The target is a type III pantothenate kinase from Bacillota.

Target sequence: MLLTIDIGNTNVVAVVYDEKKERRFTQRFKTVKDDALLFYTHWLKDDFLPHIHGLDLSAYCLSCVVPSITADVRSALTSVLGIDGINVSTRTVPDFVIHLVNPSELGADFIATAFGAMAKYDAPLILADLGSATKISVINANGEFEGGIISPGVGISIDALNRFIPHLPEIKMEVPANVIGKDTITSMQSGWLHGTIASVEGLADKIERELGMKSTRVLTGGYSISLHQDFTGFAFEEFLLNEGLYEIYHKTHDSF

Starting nanobody, numbered sequentially along the chain: QVQLQESGGGLVQAGGSLRLSCVASGRTSGIKSYVWFRQAPGKERKFVAAISDESPIYAESVKGRFTISRDNAKNTVHLQMNSLKPEDTAVYYCHSDSNDDTPGYWGKGTQVTVSS

Structures and outcomes here are all computed: they reflect predicted interface quality, and no experiment stands behind them.

What happens if the starting nanobody, the first baseline, takes p.Ser55Thr in CDR2? The mutation is strongly disfavored by the calculation, so the baseline stays as it is. Ser55 sits against a target loop and the helix beside it. Its backbone and its side chain both hydrogen-bond to target Asp35, and it also rests against target Leu38. With Thr55 the model finds no placement it can trust, so no new contacts can be read. Threonine keeps the hydroxyl, so the extra bulk of its methyl group may be what this spot tolerates poorly.

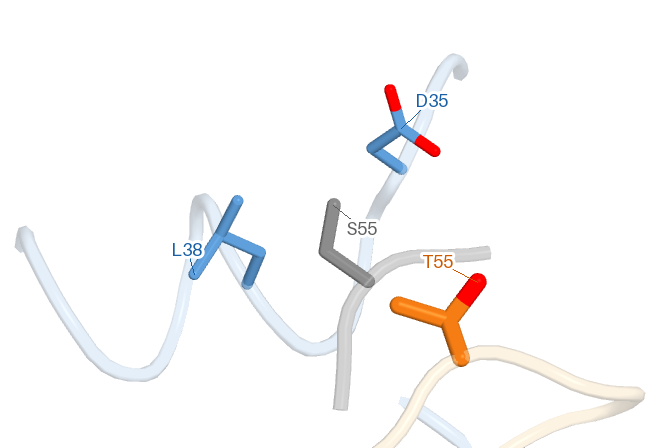
Close-up of p.Ser55Thr near target Asp35 and Leu38, with the old side chain in gray, the new one in orange and the target's residues in blue. The close-ups each come from a single predicted structure, whose polar contacts are dashed; the discussion ignores those that don't recur across predictions.

Can the tip of CDR3 be rewritten with p.Asp101Glu + p.Thr102Asp + p.Pro103Phe? The predicted effect is positive, and all three mutations enter the baseline. Before the change, binder Asp101 hydrogen-bonds to target Ser89 and forms a salt bridge with target Arg91, while the backbone of Thr102 hydrogen-bonds to target Arg74. Afterward the roles swap: Asp102 takes over Ser89 and Arg91, and the backbone of Glu101 reaches Arg74. Residue 103 only grazes Arg74, as proline or as phenylalanine. An acid still faces Arg91, which suits that positive charge, but the contacts are mostly redistributed and don't explain the gain. Nor can it be assigned to any one of the three.

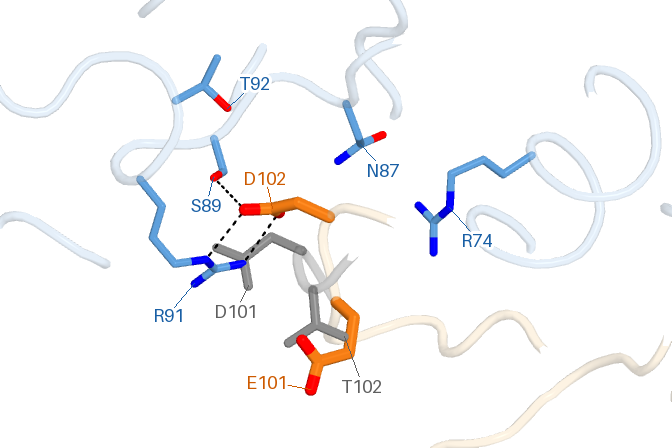
Close-up of p.Asp101Glu + p.Thr102Asp beside target Arg74, Ser89 and Arg91.

Does CDR1 still work if its lysine becomes greasy, through p.Lys32Leu? The calculation disfavors this heavily, and the baseline keeps its lysine. Lys32 does several jobs at once: its side chain hydrogen-bonds to the backbone of target Ser68, lies against target Ala71 and forms a salt bridge with target Asp72. The leucine variant has no dependable predicted pose. Leucine is hydrophobic and uncharged, so it cannot pair with Asp72, and that lost charge is a likely part of the problem.

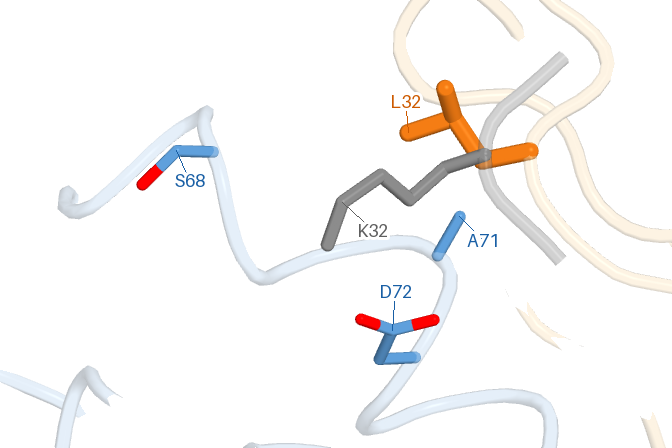
Close-up of p.Lys32Leu near target Ser68, Ala71 and Asp72.

What if position 55 receives a larger, purely hydrophobic side chain, p.Ser55Ile? The predicted effect is strongly negative, and Ser55 remains in the baseline. In the current model Ser55 makes only marginal contact with target Asp35, and Ile55 does no more. The visible losses are at its neighbors: Lys32 no longer hydrogen-bonds to the backbone of target Ser68, and Glu54 moves out of contact with Asp35. Isoleucine is bulkier than serine and has no hydroxyl, which may make it a poor fit beside a charged residue, though the local contacts alone don't account for so large a drop.

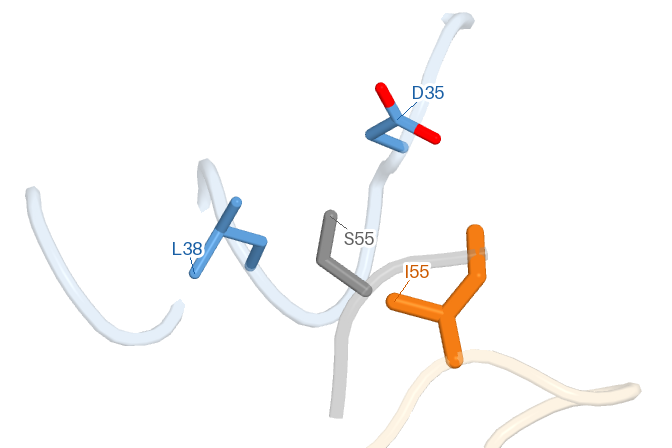
Close-up of p.Ser55Ile near target Asp35 and Leu38.

Could CDR3 trade polar groups for larger side chains, with p.Ser98Ile + p.Asn99Met + p.Asp102Tyr? This trio is strongly disfavored by the calculation, and none of it is kept. In the baseline, the backbone of Ser98 hydrogen-bonds to target Arg74. The side chain of Asn99 hydrogen-bonds to the backbone of target Pro67, Ser68, Thr70 and Ala71, and Asp102 engages Ser89 and Arg91. The variant yields no pose worth interpreting. Methionine lacks asparagine's amide and tyrosine lacks aspartate's negative charge, so both swaps plausibly hurt, but the trial cannot divide the blame among the three.

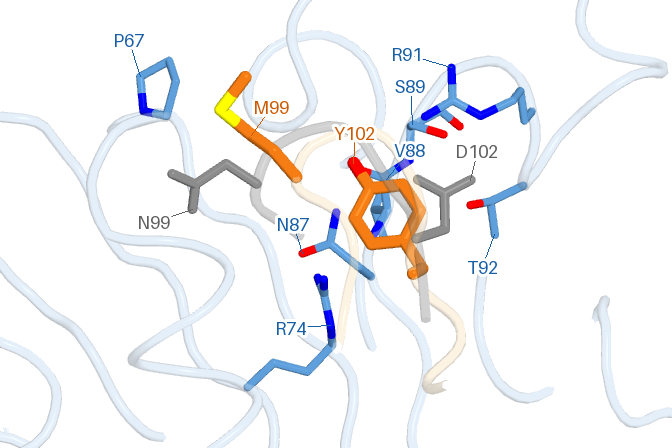
Close-up of p.Asn99Met + p.Asp102Tyr, with the variant laid onto the earlier design's pose, near target Pro67, Arg74, Ser89 and Arg91.

Is there anything to gain from removing acids, using p.Asp53Gly + p.Glu54Gly + p.Asp97Phe? The predicted effect is negative, plainly though not drastically, and the baseline is unchanged. Asp53, in CDR2, has no lasting contact with the target before or after. Glu54 lies against target Asp35 despite their matching charges, and Gly54 hardly reaches it. In CDR3, Asp97 forms a salt bridge with target Arg74 and a hydrogen bond to target Ser75. Phe97 still covers both, along with Ala71, and adds Thr78. Phenylalanine offers surface but no charge for Arg74, which may be why the broader contact doesn't pay. With three mutations together, that remains a suggestion.

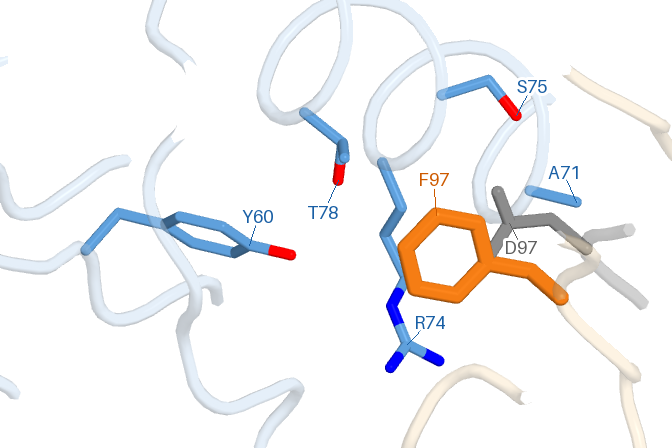
Close-up of p.Asp97Phe near target Ala71, Arg74, Ser75 and Thr78.

How do three modest swaps fare together: p.Ser52Thr + p.Ser55Ala + p.Phe103Leu? Badly, according to the calculation, which strongly disfavors the set; the baseline carries on without it. Ser52, in CDR2, lies against target Leu37 and hydrogen-bonds to target Asp72. Ser55 and Phe103 touch target Asp35 and Arg74 only lightly. The model offers no reliable pose for the variant. Alanine removes the hydroxyl at position 55, which may matter next to Asp35, but nothing here separates that change from the other two.

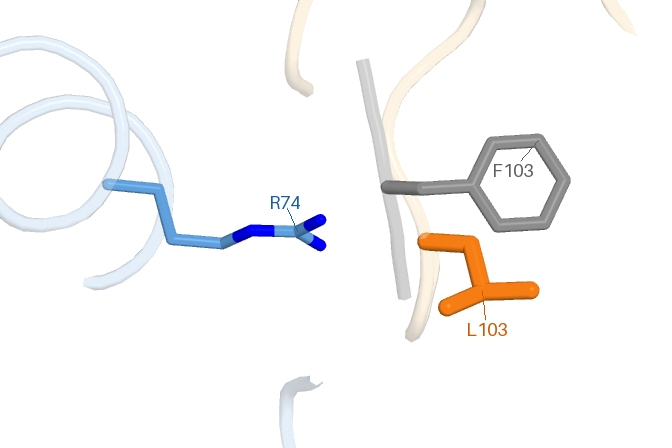
Close-up of p.Phe103Leu near target Arg74.

What does CDR2 make of p.Ile51Arg + p.Ile57Val? The pair is favored by the calculation, and both mutations join the baseline. Residue 51 sits at the edge of the interface, brushing target Leu37 as isoleucine and as arginine alike. Residue 57 faces a greasy stretch of target helix, and valine keeps all of isoleucine's contacts there, with Leu37, Leu38 and Thr41. Nearby, Ala50 now rests on Leu37 and Ser55 on Leu38. Valine is smaller but still hydrophobic, so it plausibly suits these leucines. The contacts don't show which mutation brings the gain.

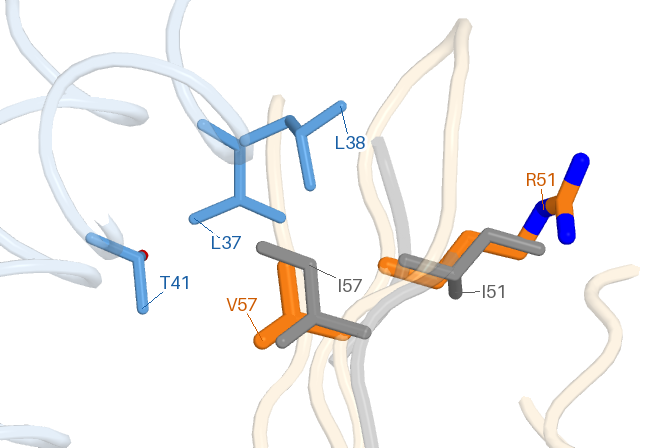
Close-up of p.Ile51Arg + p.Ile57Val near target Leu37, Leu38 and Thr41.

Can CDR1 accommodate a long, positively charged side chain at position 33, p.Ser33Arg? The predicted effect is strongly negative, and Ser33 stays in the baseline. This serine faces a target helix, where it hydrogen-bonds to Ser75. Once arginine replaces it, the model no longer gives a confident arrangement. Arginine is much larger than serine and carries a charge, and either property could be hard to accommodate here.

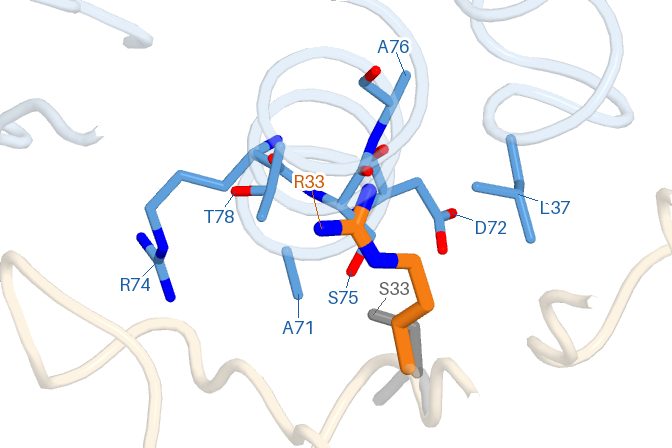
Close-up of p.Ser33Arg, with the variant laid onto the earlier design's pose, near target Leu37, Ala71, Asp72 and Ser75.

What if CDR3 loses a negative charge and gains a positive one, through p.Asp102Asn + p.Gly104Arg? The calculation rates this far below the baseline, which is retained. Asp102 had hydrogen-bonded to target Ser89 and formed a salt bridge with target Arg91. Asn102 instead lies against target Ile86 and hydrogen-bonds to the backbone of target Asn87. Arg104 gains a hydrogen bond to the backbone of target Gly85, but it also sits close to Arg74, another positive charge. Elsewhere, Asp97 loses its contacts with target Ser75. New hydrogen bonds evidently don't compensate in the model, perhaps because the charge balance has worsened, though the two mutations cannot be judged separately.

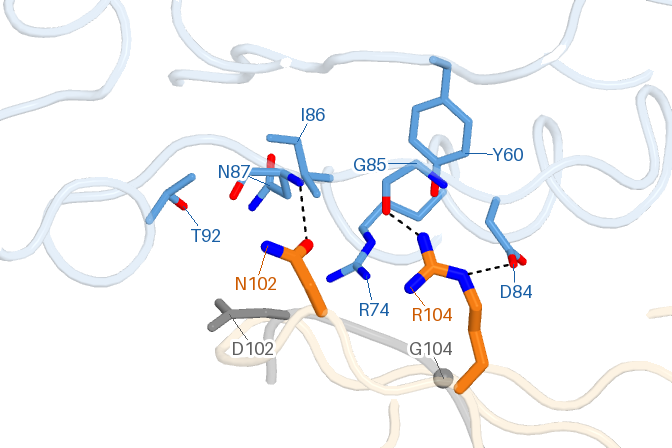
Close-up of p.Asp102Asn + p.Gly104Arg, with the old binder laid onto the new pose, near target Arg74, Gly85, Ile86 and Asn87.

Would smaller polar residues in CDR3 work alongside an arginine in CDR1, as in p.Ser33Arg + p.Asn99Thr + p.Asp102Ser? The combination is strongly disfavored by the calculation, and the baseline keeps all three original residues. Those residues hydrogen-bond to target Ser75 (Ser33), to the backbone of Pro67, Thr70 and Ala71 (Asn99), and to Ser89 (Asp102), with Asp102 also bridging to Arg91. No trustworthy pose emerges for the variant. Serine is polar but uncharged, so it cannot replace the salt bridge to Arg91. Even so, Arg33 alone already fares very poorly, so this trial says little about the CDR3 changes.

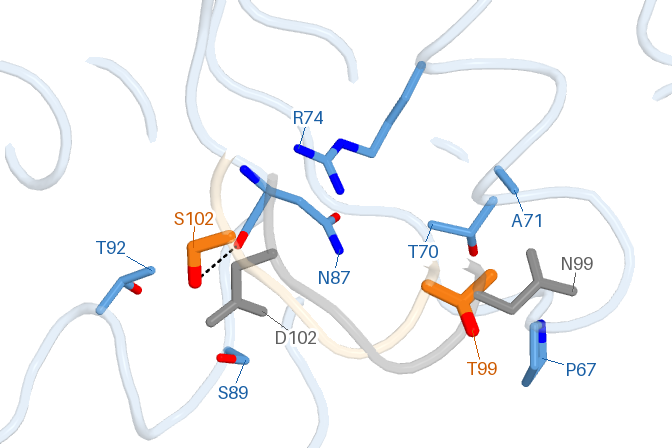
Close-up of p.Asn99Thr + p.Asp102Ser near target Pro67, Thr70, Ala71 and Ser89.

Does one extra carbon in CDR1 matter, with p.Val35Ile? The predicted effect is neutral: the variant comes out about level, and the baseline keeps valine. Val35 lightly touches target Ser75 and Ser79. Ile35 settles more firmly against Ser75 and Thr78, while Ala50 gives up its contact with target Leu37. The slightly larger side chain gains in one place as contact is lost in another, which may be why the two come out even.

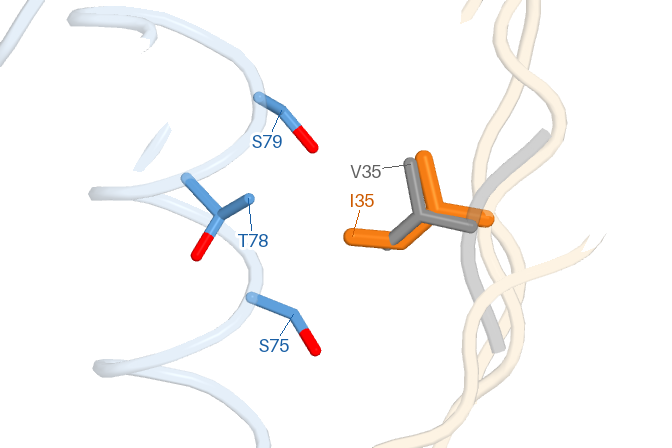
Close-up of p.Val35Ile near target Ser75, Thr78 and Ser79.

What about offering target Asp35 an opposite charge while adding aromatic rings to CDR3, with p.Glu54Arg + p.Ser98Trp + p.Asp102Tyr? The predicted effect is strongly negative, and nothing is carried forward. Glu54 looks awkward on paper, since it sits near the like-charged Asp35, yet its side chain also hydrogen-bonds to that residue's backbone. Ser98 hydrogen-bonds to target Arg74 through its own backbone, and Asp102 holds Ser89 and Arg91. The variant's pose is too uncertain to show what replaces these contacts. Tyrosine carries no negative charge for Arg91, a plausible cost, but the share of each mutation is unknown.

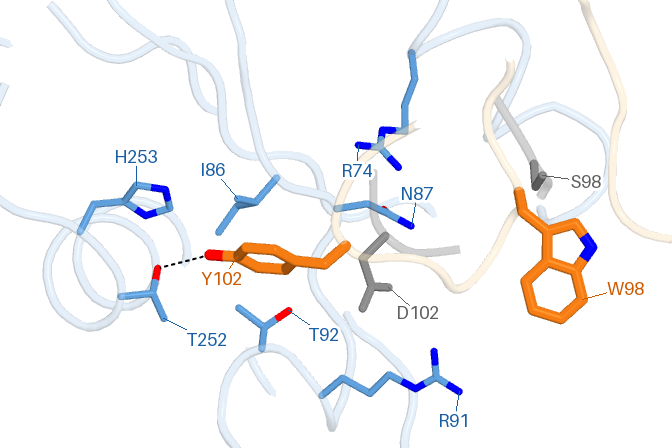
Close-up of p.Ser98Trp + p.Asp102Tyr near target Arg74, Asn87 and Arg91.

Can leucine serve at two CDR3 positions, p.Asn99Leu + p.Phe103Leu? The calculation disfavors the pair strongly, so Asn99 and Phe103 remain in the baseline. The side chain of Asn99 hydrogen-bonds to the backbone of target Pro67, Thr70 and Ala71, whereas Phe103 only skims Arg74. The model cannot place the variant with confidence. Leucine has no polar group with which to make asparagine's hydrogen bonds, so position 99 is the likelier culprit, although the trial doesn't isolate it.

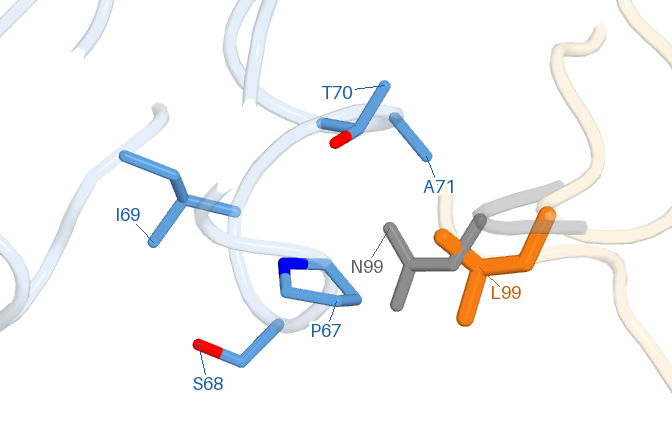
Close-up of p.Asn99Leu near target Pro67, Ser68, Thr70 and Ala71.

And if position 33 becomes small and hydrophobic, p.Ser33Val? This mutation is favored by the calculation and replaces serine in the baseline. Ser33 had a single hydrogen bond, to target Ser75. Val33 gives that up and instead lies against Leu37, Ala71, Asp72 and Ser75, while Asn99 adds a hydrogen bond to the backbone of target Ser68. There are costs: Ser52 loses its hydrogen bond to Asp72, and Asp97 loses its contacts with Ser75. Valine's compact hydrophobic side chain probably suits Leu37 and Ala71, and since it is the only change, the predicted gain belongs to it.

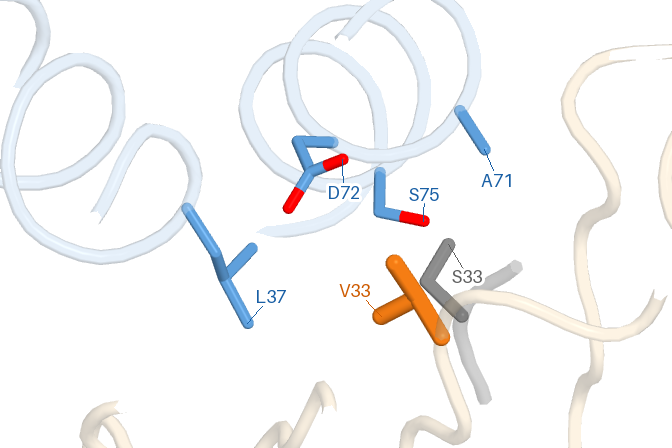
Close-up of p.Ser33Val near target Leu37, Ala71, Asp72 and Ser75.

That last variant is the best design overall, predicted to be far better than the starting nanobody. It carries p.Ser33Val + p.Ile51Arg + p.Ile57Val + p.Asp101Glu + p.Thr102Asp + p.Pro103Phe.

Final nanobody sequence: QVQLQESGGGLVQAGGSLRLSCVASGRTSGIKVYVWFRQAPGKERKFVAARSDESPVYAESVKGRFTISRDNAKNTVHLQMNSLKPEDTAVYYCHSDSNDEDFGYWGKGTQVTVSS

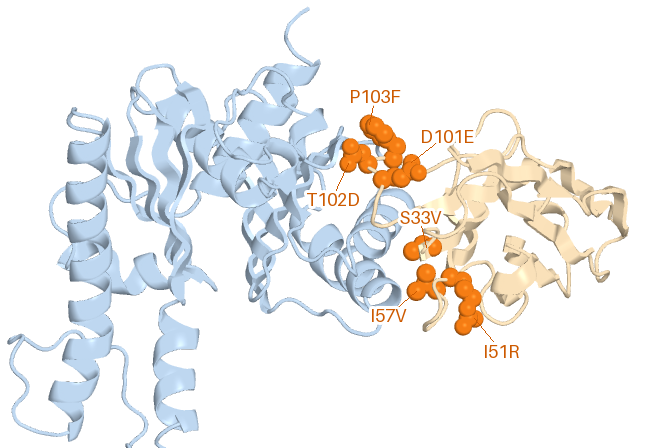
The whole final complex, with the target in pale blue, the binder in pale orange and the side chains that differ from the start shown as orange spheres.

What does this target want from a binder? The predictions favor a positive side chain at position 32, where lysine meets Asp72 and the backbone of Ser68; leucine fares very poorly there. Next to it, position 33 favors a compact hydrophobic residue: valine improves on serine, while arginine fails alone and in combination.

In CDR2, position 57 suits a hydrophobic side chain against Leu37 and Leu38, with valine at least compatible with a gain. Position 55 is best left as serine. Threonine and isoleucine each fail alone, and alanine fails in company, so both the small size and the hydroxyl may matter. Glu54 is better kept than its charge near Asp35 would suggest, though glycine and arginine were tried there only alongside other mutations.

In CDR3, the predictions favor asparagine at position 99, where its side chain hydrogen-bonds to the backbone of the stretch from Pro67 to Ala71. Methionine, threonine and leucine all appear in failed combinations. An acid facing Arg91 also looks valuable, now supplied by Asp102; asparagine, serine and tyrosine there all belong to variants that fare far worse. Asp97 gives Arg74 a negative partner, and phenylalanine there comes with a plain loss, again among other changes.

The things to avoid are extra positive charge near Arg74, bulk at position 55, and hydrophobic replacements for the polar residues that hold the target's backbone or its charges. Position 35 is more forgiving, with valine and isoleucine nearly equal. The benefits of Arg51, Glu101 and Phe103 remain unresolved, because each arrived with partners and the contacts don't single any of them out.